# Antibody mutations at the surface of a DUF4314 protein

The antibody Fv studied here covered a surface formed by a helical segment, several strands and adjoining loops of a DUF4314 domain-containing protein from Bacillota. All structures and outcomes were computational predictions, and nothing was measured experimentally.

Target sequence: MKLPSKEKLEYLRSFYARGRIVVLGEMKDAQAPPPGTYGEIQGVDDAGNILVRWDNGSCLSLILDVDTFFIVKHRPEDIGK

Starting design: VH: QVQLQESGPGLVKPSETLSLTCTVSGFSSSFRVAHWVRQAPGKGLEWLGVIISTKGTFYNTPFTSRLTISVDTSKNQFSLKLSSVTAADTAVYYCARAKFQGLEHWGQGTLVTVSS VL: EIVLTQSPDFQSVTPKEKVTITCRASQSAFYPLHWYQQKPDQSPKLLIKHVSVKASGIPSRFSGSGSGTDFTLTINSLEAEDAATYYCQQSFVVEYTFGQGTKLEIK

Modelled complex:
Amino acid sequence: MKLPSKEKLEYLRSFYARGRIVVLGEMKDAQAPPPGTYGEIQGVDDAGNILVRWDNGSCLSLILDVDTFFIVKHRPEDIGK
Amino acid sequence: QVQLQESGPGLVKPSETLSLTCTVSGFSSSFRVAHWVRQAPGKGLEWLGVIISTKGTFYNTPFTSRLTISVDTSKNQFSLKLSSVTAADTAVYYCARAKFQGLEHWGQGTLVTVSS
Amino acid sequence: EIVLTQSPDFQSVTPKEKVTITCRASQSAFYPLHWYQQKPDQSPKLLIKHVSVKASGIPSRFSGSGSGTDFTLTINSLEAEDAATYYCQQSFVVEYTFGQGTKLEIK
Repeated sequence: MKLPSKEKLEYLRSFYARGRIVVLGEMKDAQAPPPGTYGEIQGVDDAGNILVRWDNGSCLSLILDVDTFFIVKHRPEDIGK
Repeated sequence: QVQLQESGPGLVKPSETLSLTCTVSGFSSSFRVAHWVRQAPGKGLEWLGVIISTKGTFYNTPFTSRLTISVDTSKNQFSLKLSSVTAADTAVYYCARAKFQGLEHWGQGTLVTVSS
Repeated sequence: EIVLTQSPDFQSVTPKEKVTITCRASQSAFYPLHWYQQKPDQSPKLLIKHVSVKASGIPSRFSGSGSGTDFTLTINSLEAEDAATYYCQQSFVVEYTFGQGTKLEIK
């Protein structure tokens, strides 16, 4: 697999910044969290994968162009803050 | 090769509920995510919402009081219900599926006319 | 809500010319921004994803660029079949939005 350019990584890291909340749509991995699981972005690694701490305890990364996910403003319990 | 097809009544009376179904085929595993988008005649595209399995639904803010999106995963079917419709809800309604956050697969759309 | 404003709303163009369509976001942020082509009586078709990545099967004459609040779709040598309406769309936060559209017609 070819590594992304420095420019591509800077772009990805600005969008997928640490602290952003995500919701998993679809991931084809036997150990994937269920669809609809919330997580928090930890960063983007040198391969361009999005590092996530999932609320179910998983640390599986999101692979761009493969996995489906959504950035959201809040977890459900955070609505109204 | 994922295929999406919208179906439902083409004519709905004002104040009633618009109800549509999106059937998904060509998908080899559980299918849990769909978007709905509409387009009034001669107008632009308007995102209505997305459902993620049975656990999460996100709506475009103006529609939160009237719109319900649901899924039946056993039938690979998504449903849209829009209550209290007016002529302003006349549009082609599309279901769509995103990969990498772009809407890559679209149904062919179904026109719904709201008229007395 | 993030408002996307396209320019121009309409353009009459000659084949083989270079065409540029712009999309401006109402907030200064780095958006996953996509471009769609819609021909009359057809569903929208994804052209460009994530600012600059061509979707599968999209001709090399299409390209995307931009950053911050300003994004551009370019058609380097327009062909007759490119007559269509073009939409930008942001998918940064779940409440996705589309631009109002840019209609291209062939002279």

Numbering runs sequentially along each chain, and residues not assigned to the heavy or light chain belong to the target. Each step was built on and compared with the reference, the best design up to that point, which changed only where stated.

## 1. Heavy-chain position 56

Threonine in place of heavy-chain Gly56 was predicted to be beneficial and entered the reference. Glycine had made no lasting contact, whereas threonine rested against target Gly36, probably extending the surface covered by CDR-H2.

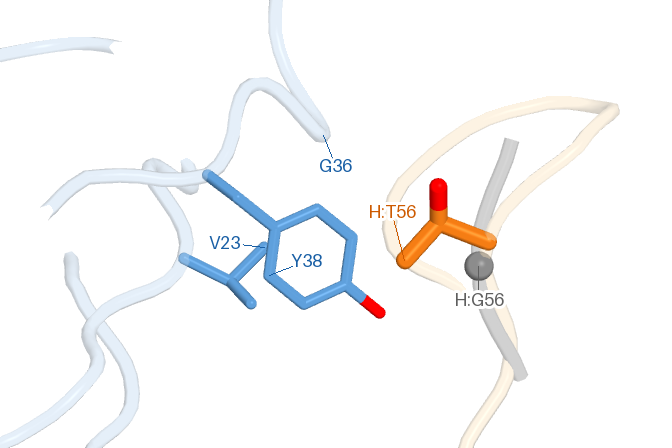
Heavy-chain Thr56 (new, orange) replaces glycine (old, gray) near target Val23, Gly36 and Tyr38 (blue). These views use one predicted model apiece and draw its polar contacts as dashes; the text follows the consensus of the predictions, so the two can differ.

## 2. Heavy-chain position 31 and light-chain position 96

Histidine in place of heavy-chain Phe31, with tryptophan in place of light-chain Tyr96, outperformed the reference in silico, and both were retained. Phenylalanine had grazed target Glu26, while histidine lay against Pro35. Tryptophan met Phe70 as tyrosine had, with a larger ring system. Neither mutation was tested alone.

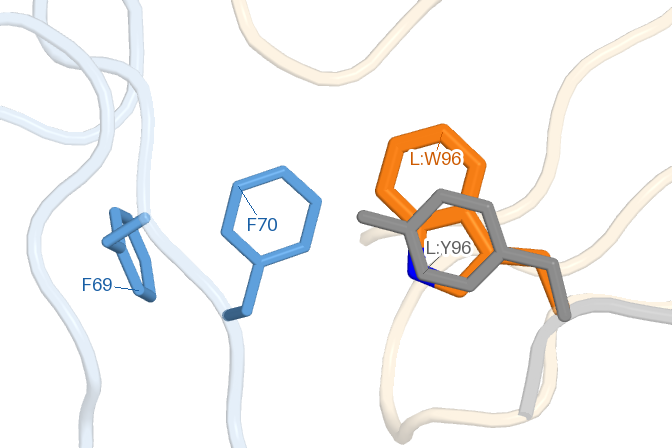
Light-chain Trp96 replaces tyrosine beside target Phe69 and Phe70.

## 3. Light-chain position 31

Leucine in place of light-chain Tyr31 was predicted to be deleterious. Tyrosine had contacted target Lys8, Leu12 and Leu64 and hydrogen-bonded to Asp65. Leucine, shorter and without a side-chain donor, only brushed Tyr11, and light-chain His50 also lost its bond to Asp65.

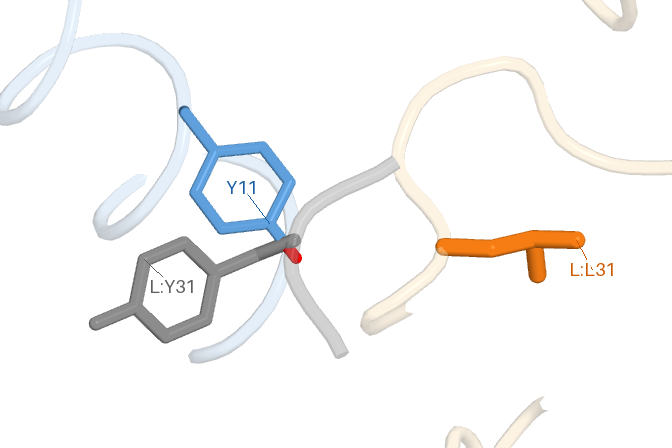
Light-chain Leu31 and the superposed earlier tyrosine appear near target Tyr11.

## 4. Light-chain positions 28 and 31

With threonine in place of light-chain Ser28 and arginine in place of light-chain Tyr31, the design underperformed in silico. Threonine gave up serine's contact with target Phe15. Arginine still touched Leu64 but brought its positive charge near Lys8, and the hydrogen bonds to Asp65 disappeared. Either mutation could have been responsible.

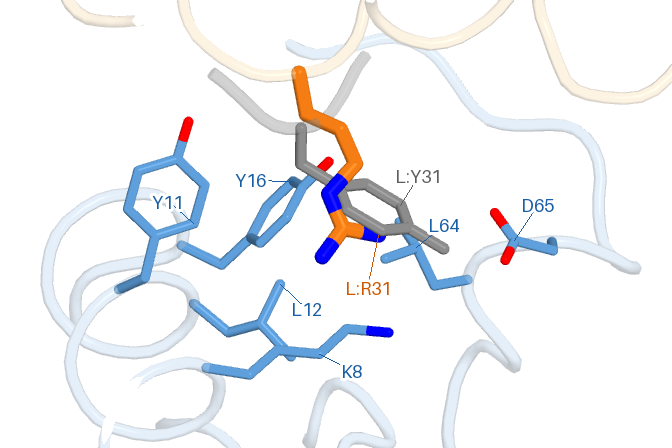
Light-chain Arg31 replaces tyrosine near target Lys8, Leu64 and Asp65.

## 5. Heavy-chain position 30

Threonine in place of heavy-chain Ser30 was predicted to be neutral, and serine stayed. Neither residue engaged the target consistently, so the added methyl group apparently had little to act on.

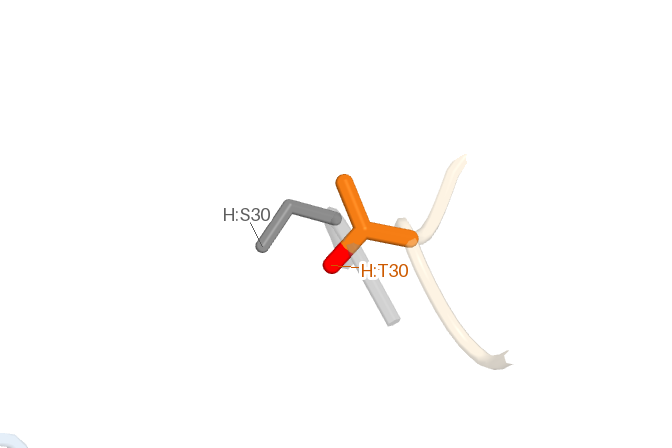
Heavy-chain Thr30 replaces serine, with no target residue nearby.

## 6. Light-chain position 31

Lysine in place of light-chain Tyr31 underperformed in silico. It settled against target Tyr11, abandoning tyrosine's contacts. Although lysine can pair with aspartate, it formed no bridge to Asp65, and light-chain His50 again let go of that residue.

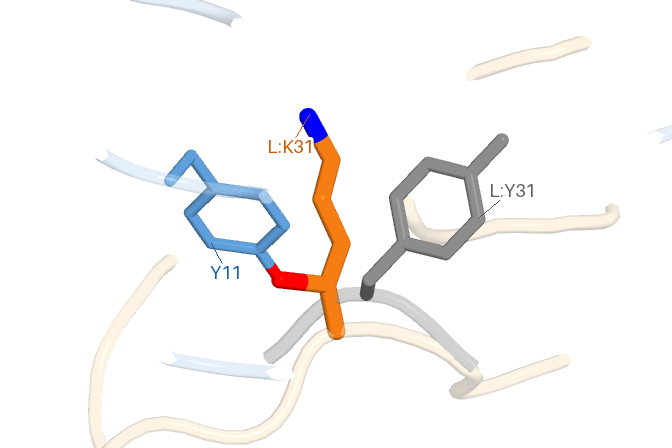
Light-chain Lys31 and the superposed earlier tyrosine appear beside target Tyr11.

## 7. Heavy-chain position 56 and light-chain position 31

Leucine in place of heavy-chain Thr56 and glutamine in place of light-chain Tyr31 were together predicted to be deleterious. Leucine preserved the contact with target Gly36, but glutamine only skimmed Tyr11 and Phe15. The bonds to Asp65 were lost once more, which suggested glutamine as the cause without isolating it.

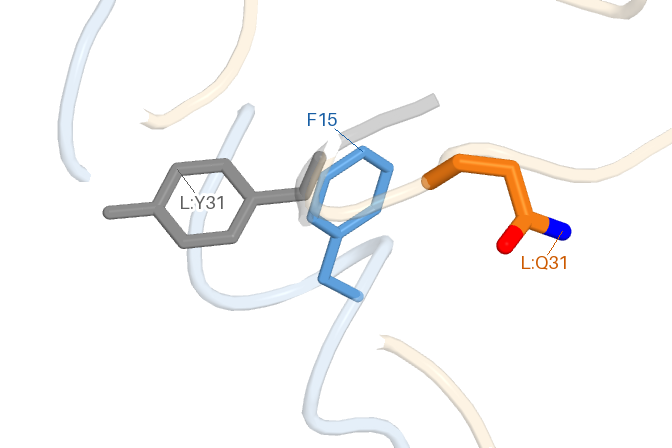
Light-chain Gln31 and the superposed earlier tyrosine appear near target Phe15.

## 8. Heavy-chain position 58 and light-chain position 31

Leucine in place of heavy-chain Phe58, with arginine in place of light-chain Tyr31, outperformed the reference in silico and replaced it. Leucine kept the contact with target Val72 and exchanged Val23 for Phe70. Arginine remained near Lys8 but, unlike in step 4, formed a salt bridge with Asp65 that may have offset the repulsion. The accompanying mutation differed between those steps, so credit could not be divided.

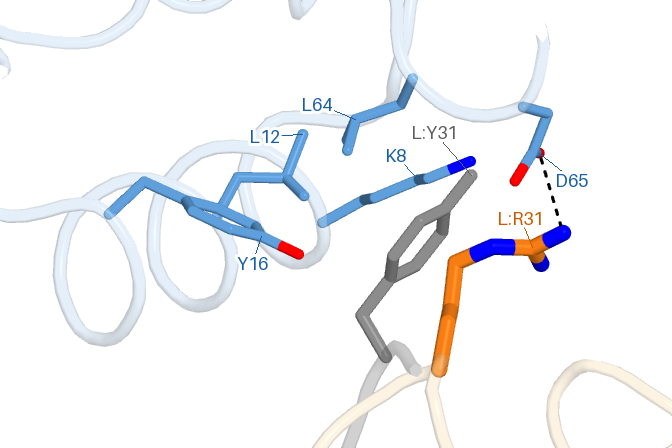
Light-chain Arg31 replaces tyrosine among target Lys8, Leu12, Tyr16, Leu64 and Asp65.

## 9. Heavy-chain position 100

Arginine in place of heavy-chain Phe100 was predicted to be deleterious. The ring had lain across target Asp65 and Val66, whereas arginine scarcely reached Asp65. Packing seemed more useful here than a complementary charge that formed no salt bridge.

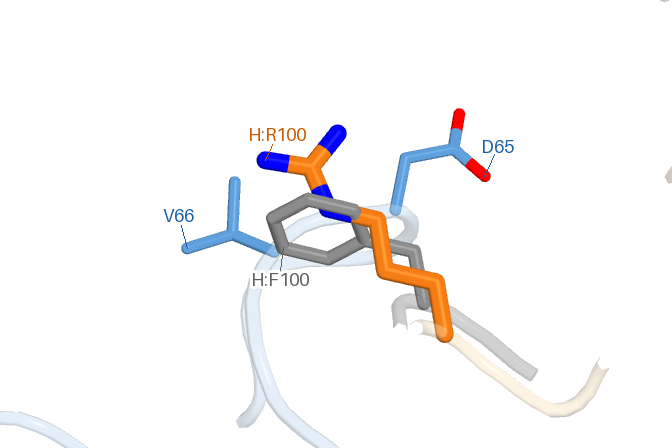
Heavy-chain Arg100 replaces phenylalanine near target Asp65 and Val66.

## 10. Light-chain positions 91 and 92

Tyrosines in place of light-chain Ser91 and Phe92 underperformed by a wide margin in silico. Position 91 had no stable contact before or after. Tyrosine at 92 kept target Phe15 and hydrogen-bonded to Arg20 but lost Tyr16 and Ile71, and the light-chain Arg31 salt bridge broke. The added bulk may have disturbed the fit of CDR-L3.

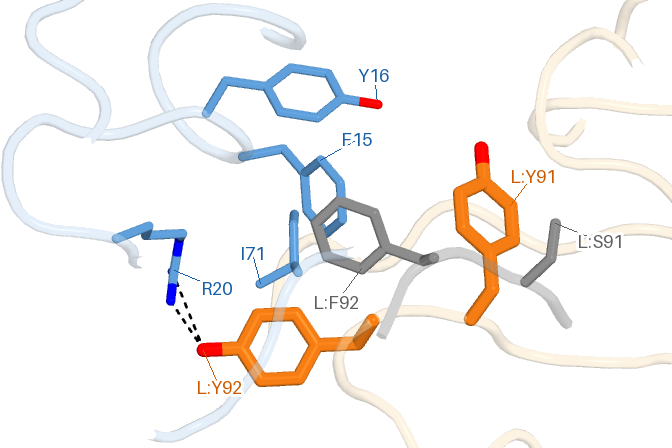
Light-chain Tyr91 and Tyr92 replace serine and phenylalanine, shown with target Phe15, Tyr16, Arg20 and Ile71.

## 11. Light-chain positions 31 and 94

Tyrosine in place of light-chain Arg31, with asparagine in place of light-chain Val94, was predicted to be deleterious. Tyrosine touched target Lys8 and Leu64 and traded the Asp65 salt bridge for a hydrogen bond. The polar asparagine preserved the backbone bond to Ile71 but lost valine's hydrophobic contact with Phe70. Both changes may have contributed.

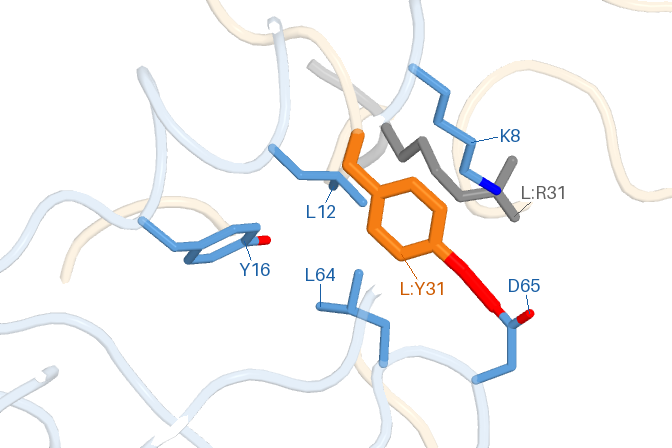
Light-chain Tyr31 replaces arginine near target Lys8, Leu64 and Asp65.

## 12. Heavy-chain positions 30 and 58

A design with tyrosine in place of heavy-chain Ser30 and phenylalanine in place of heavy-chain Leu58 greatly underperformed in silico. In this reference serine hydrogen-bonded to target Glu26, whereas tyrosine found no steady partner. Phenylalanine reached Val23 and Tyr38 at the expense of Phe70. The two losses could not be weighed separately.

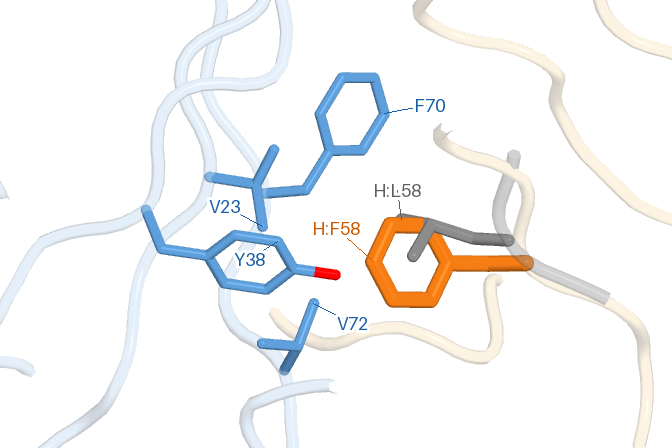
Heavy-chain Phe58 replaces leucine near target Val23, Tyr38, Phe70 and Val72.

## 13. Heavy-chain position 35

Lysine in place of heavy-chain His35 was predicted to be strongly deleterious. Histidine's contact with target Phe70 vanished, as did those of heavy-chain Val50 and Leu58. A flexible, charged side chain was probably poorly tolerated in the largely hydrophobic pocket around that ring.

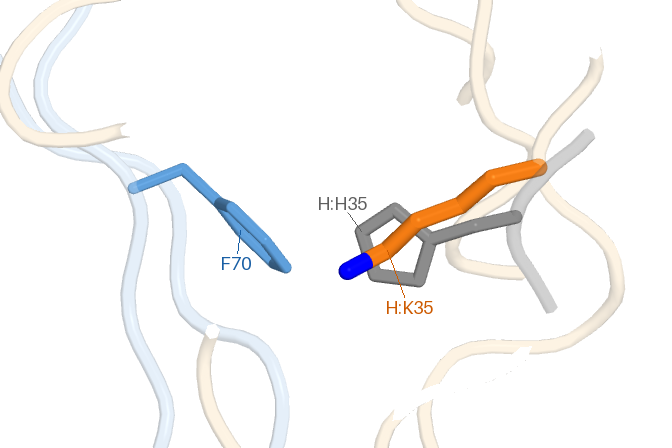
Heavy-chain Lys35 replaces histidine near target Phe70.

## 14. Heavy-chain position 52 and light-chain position 96

Alanine in place of heavy-chain Ile52, with phenylalanine in place of light-chain Trp96, underperformed in silico. Isoleucine had covered target Val23, Pro35 and Phe70, while alanine merely grazed Gly25 and Thr68. Phenylalanine kept little of tryptophan's contact with Phe70. The binder shifted, plausibly because the smaller side chains left the pocket underfilled.

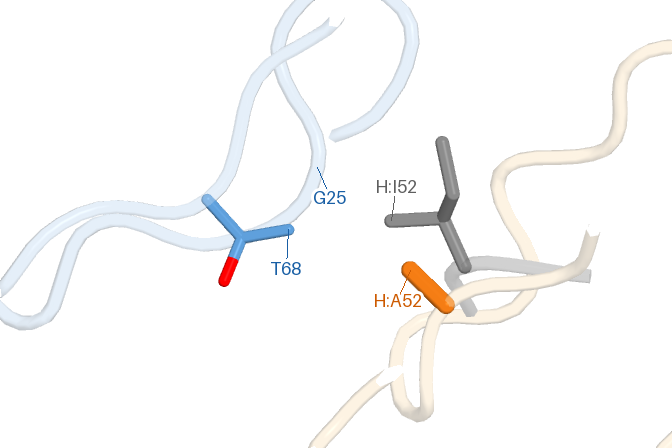
Heavy-chain Ala52 and the superposed earlier isoleucine appear near target Gly25 and Thr68.

## 15. Heavy-chain positions 52 and 58

Leucine in place of heavy-chain Ile52 and tyrosine in place of heavy-chain Leu58 were jointly predicted to be highly deleterious. Both outgoing residues had bordered target Phe70. The new binder could not be placed reliably, so its contacts offered no explanation.

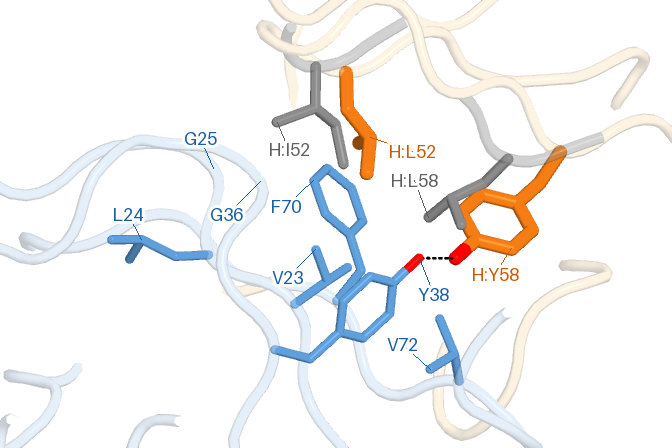
Heavy-chain Leu52 and Tyr58 replace isoleucine and leucine, shown with target Val23, Tyr38, Phe70 and Val72.

## 16. Heavy-chain position 99

Serine in place of heavy-chain Lys99 roughly matched the reference in silico and was not retained. Neither side chain made a persistent target contact, consistent with the lack of effect.

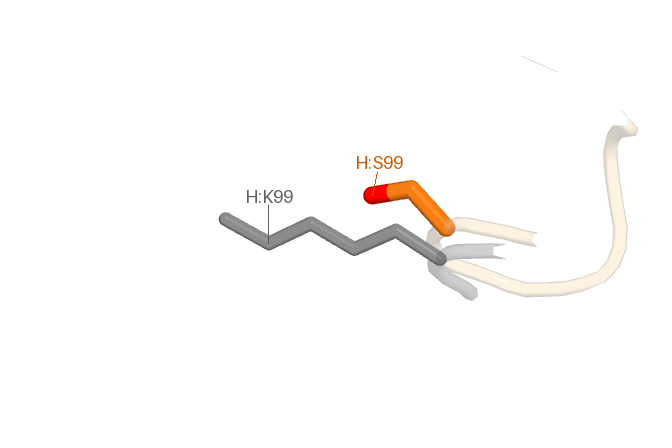
Heavy-chain Ser99 replaces lysine, with no target residue nearby.

## 17. Light-chain position 30

Tryptophan in place of light-chain Phe30 was predicted to be neutral, and phenylalanine remained. The larger ring kept target Phe15 and exchanged Leu12 for Tyr11, apparently an even trade along the helix.

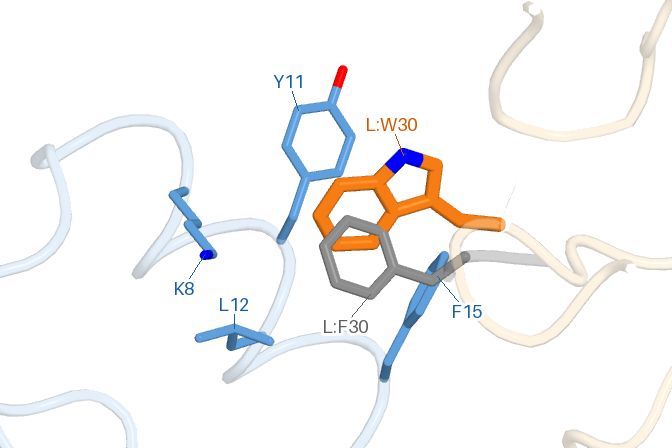
Light-chain Trp30 replaces phenylalanine beside target Tyr11, Leu12 and Phe15.

## 18. Heavy-chain position 101

With isoleucine in place of heavy-chain Gln101, performance in silico was essentially unchanged, and the reference stood. Glutamine's hydrogen bond to the backbone of target Phe69 was lost without replacement, suggesting that it contributed little on balance.

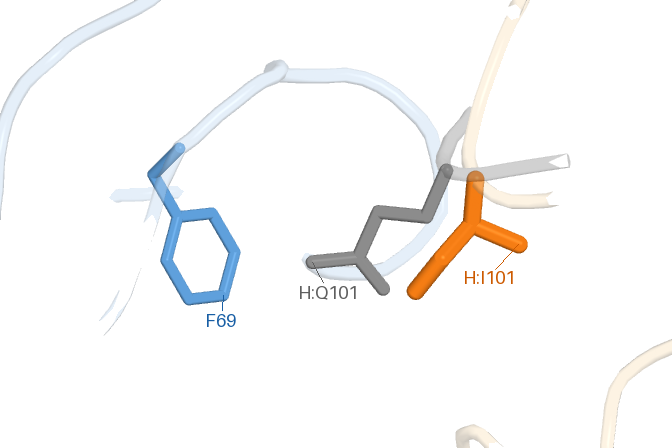
Heavy-chain Ile101 replaces glutamine near target Phe69.

## The final design and the preferences of the target

The best design emerged from step 8. It carried heavy-chain His31, Thr56 and Leu58 with light-chain Arg31 and Trp96, and far outperformed the starting design in silico, although its interface was predicted with only moderate confidence.

Final design: VH: QVQLQESGPGLVKPSETLSLTCTVSGFSSSHRVAHWVRQAPGKGLEWLGVIISTKTTLYNTPFTSRLTISVDTSKNQFSLKLSSVTAADTAVYYCARAKFQGLEHWGQGTLVTVSS VL: EIVLTQSPDFQSVTPKEKVTITCRASQSAFRPLHWYQQKPDQSPKLLIKHVSVKASGIPSRFSGSGSGTDFTLTINSLEAEDAATYYCQQSFVVEWTFGQGTKLEIK

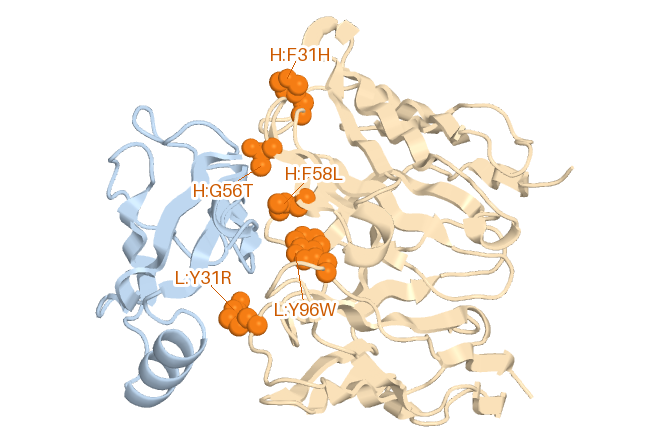
The final complex shows the target in pale blue, the binder in pale orange and the mutated side chains as orange spheres.

The predictions favored a snug, largely hydrophobic enclosure for target Phe70, built from heavy-chain His35, Val50, Ile52 and Leu58 and light-chain Val94 and Trp96. Nearby, threonine at heavy-chain position 56 covered target Gly36 better than glycine did. Target Phe15 was met by aromatic rings, with phenylalanine at light-chain position 92 and either phenylalanine or tryptophan at light-chain position 30. Around target Asp65, the better designs kept heavy-chain Phe100 and bonded to the aspartate through tyrosine or arginine at light-chain position 31, with arginine favored only alongside heavy-chain Leu58.

The predictions disfavored lysine at heavy-chain position 35, arginine at heavy-chain position 100, paired tyrosines at light-chain positions 91 and 92, and, more generally, mutations that loosened the packing around target Phe70 or broke the light-chain bonds to target Asp65.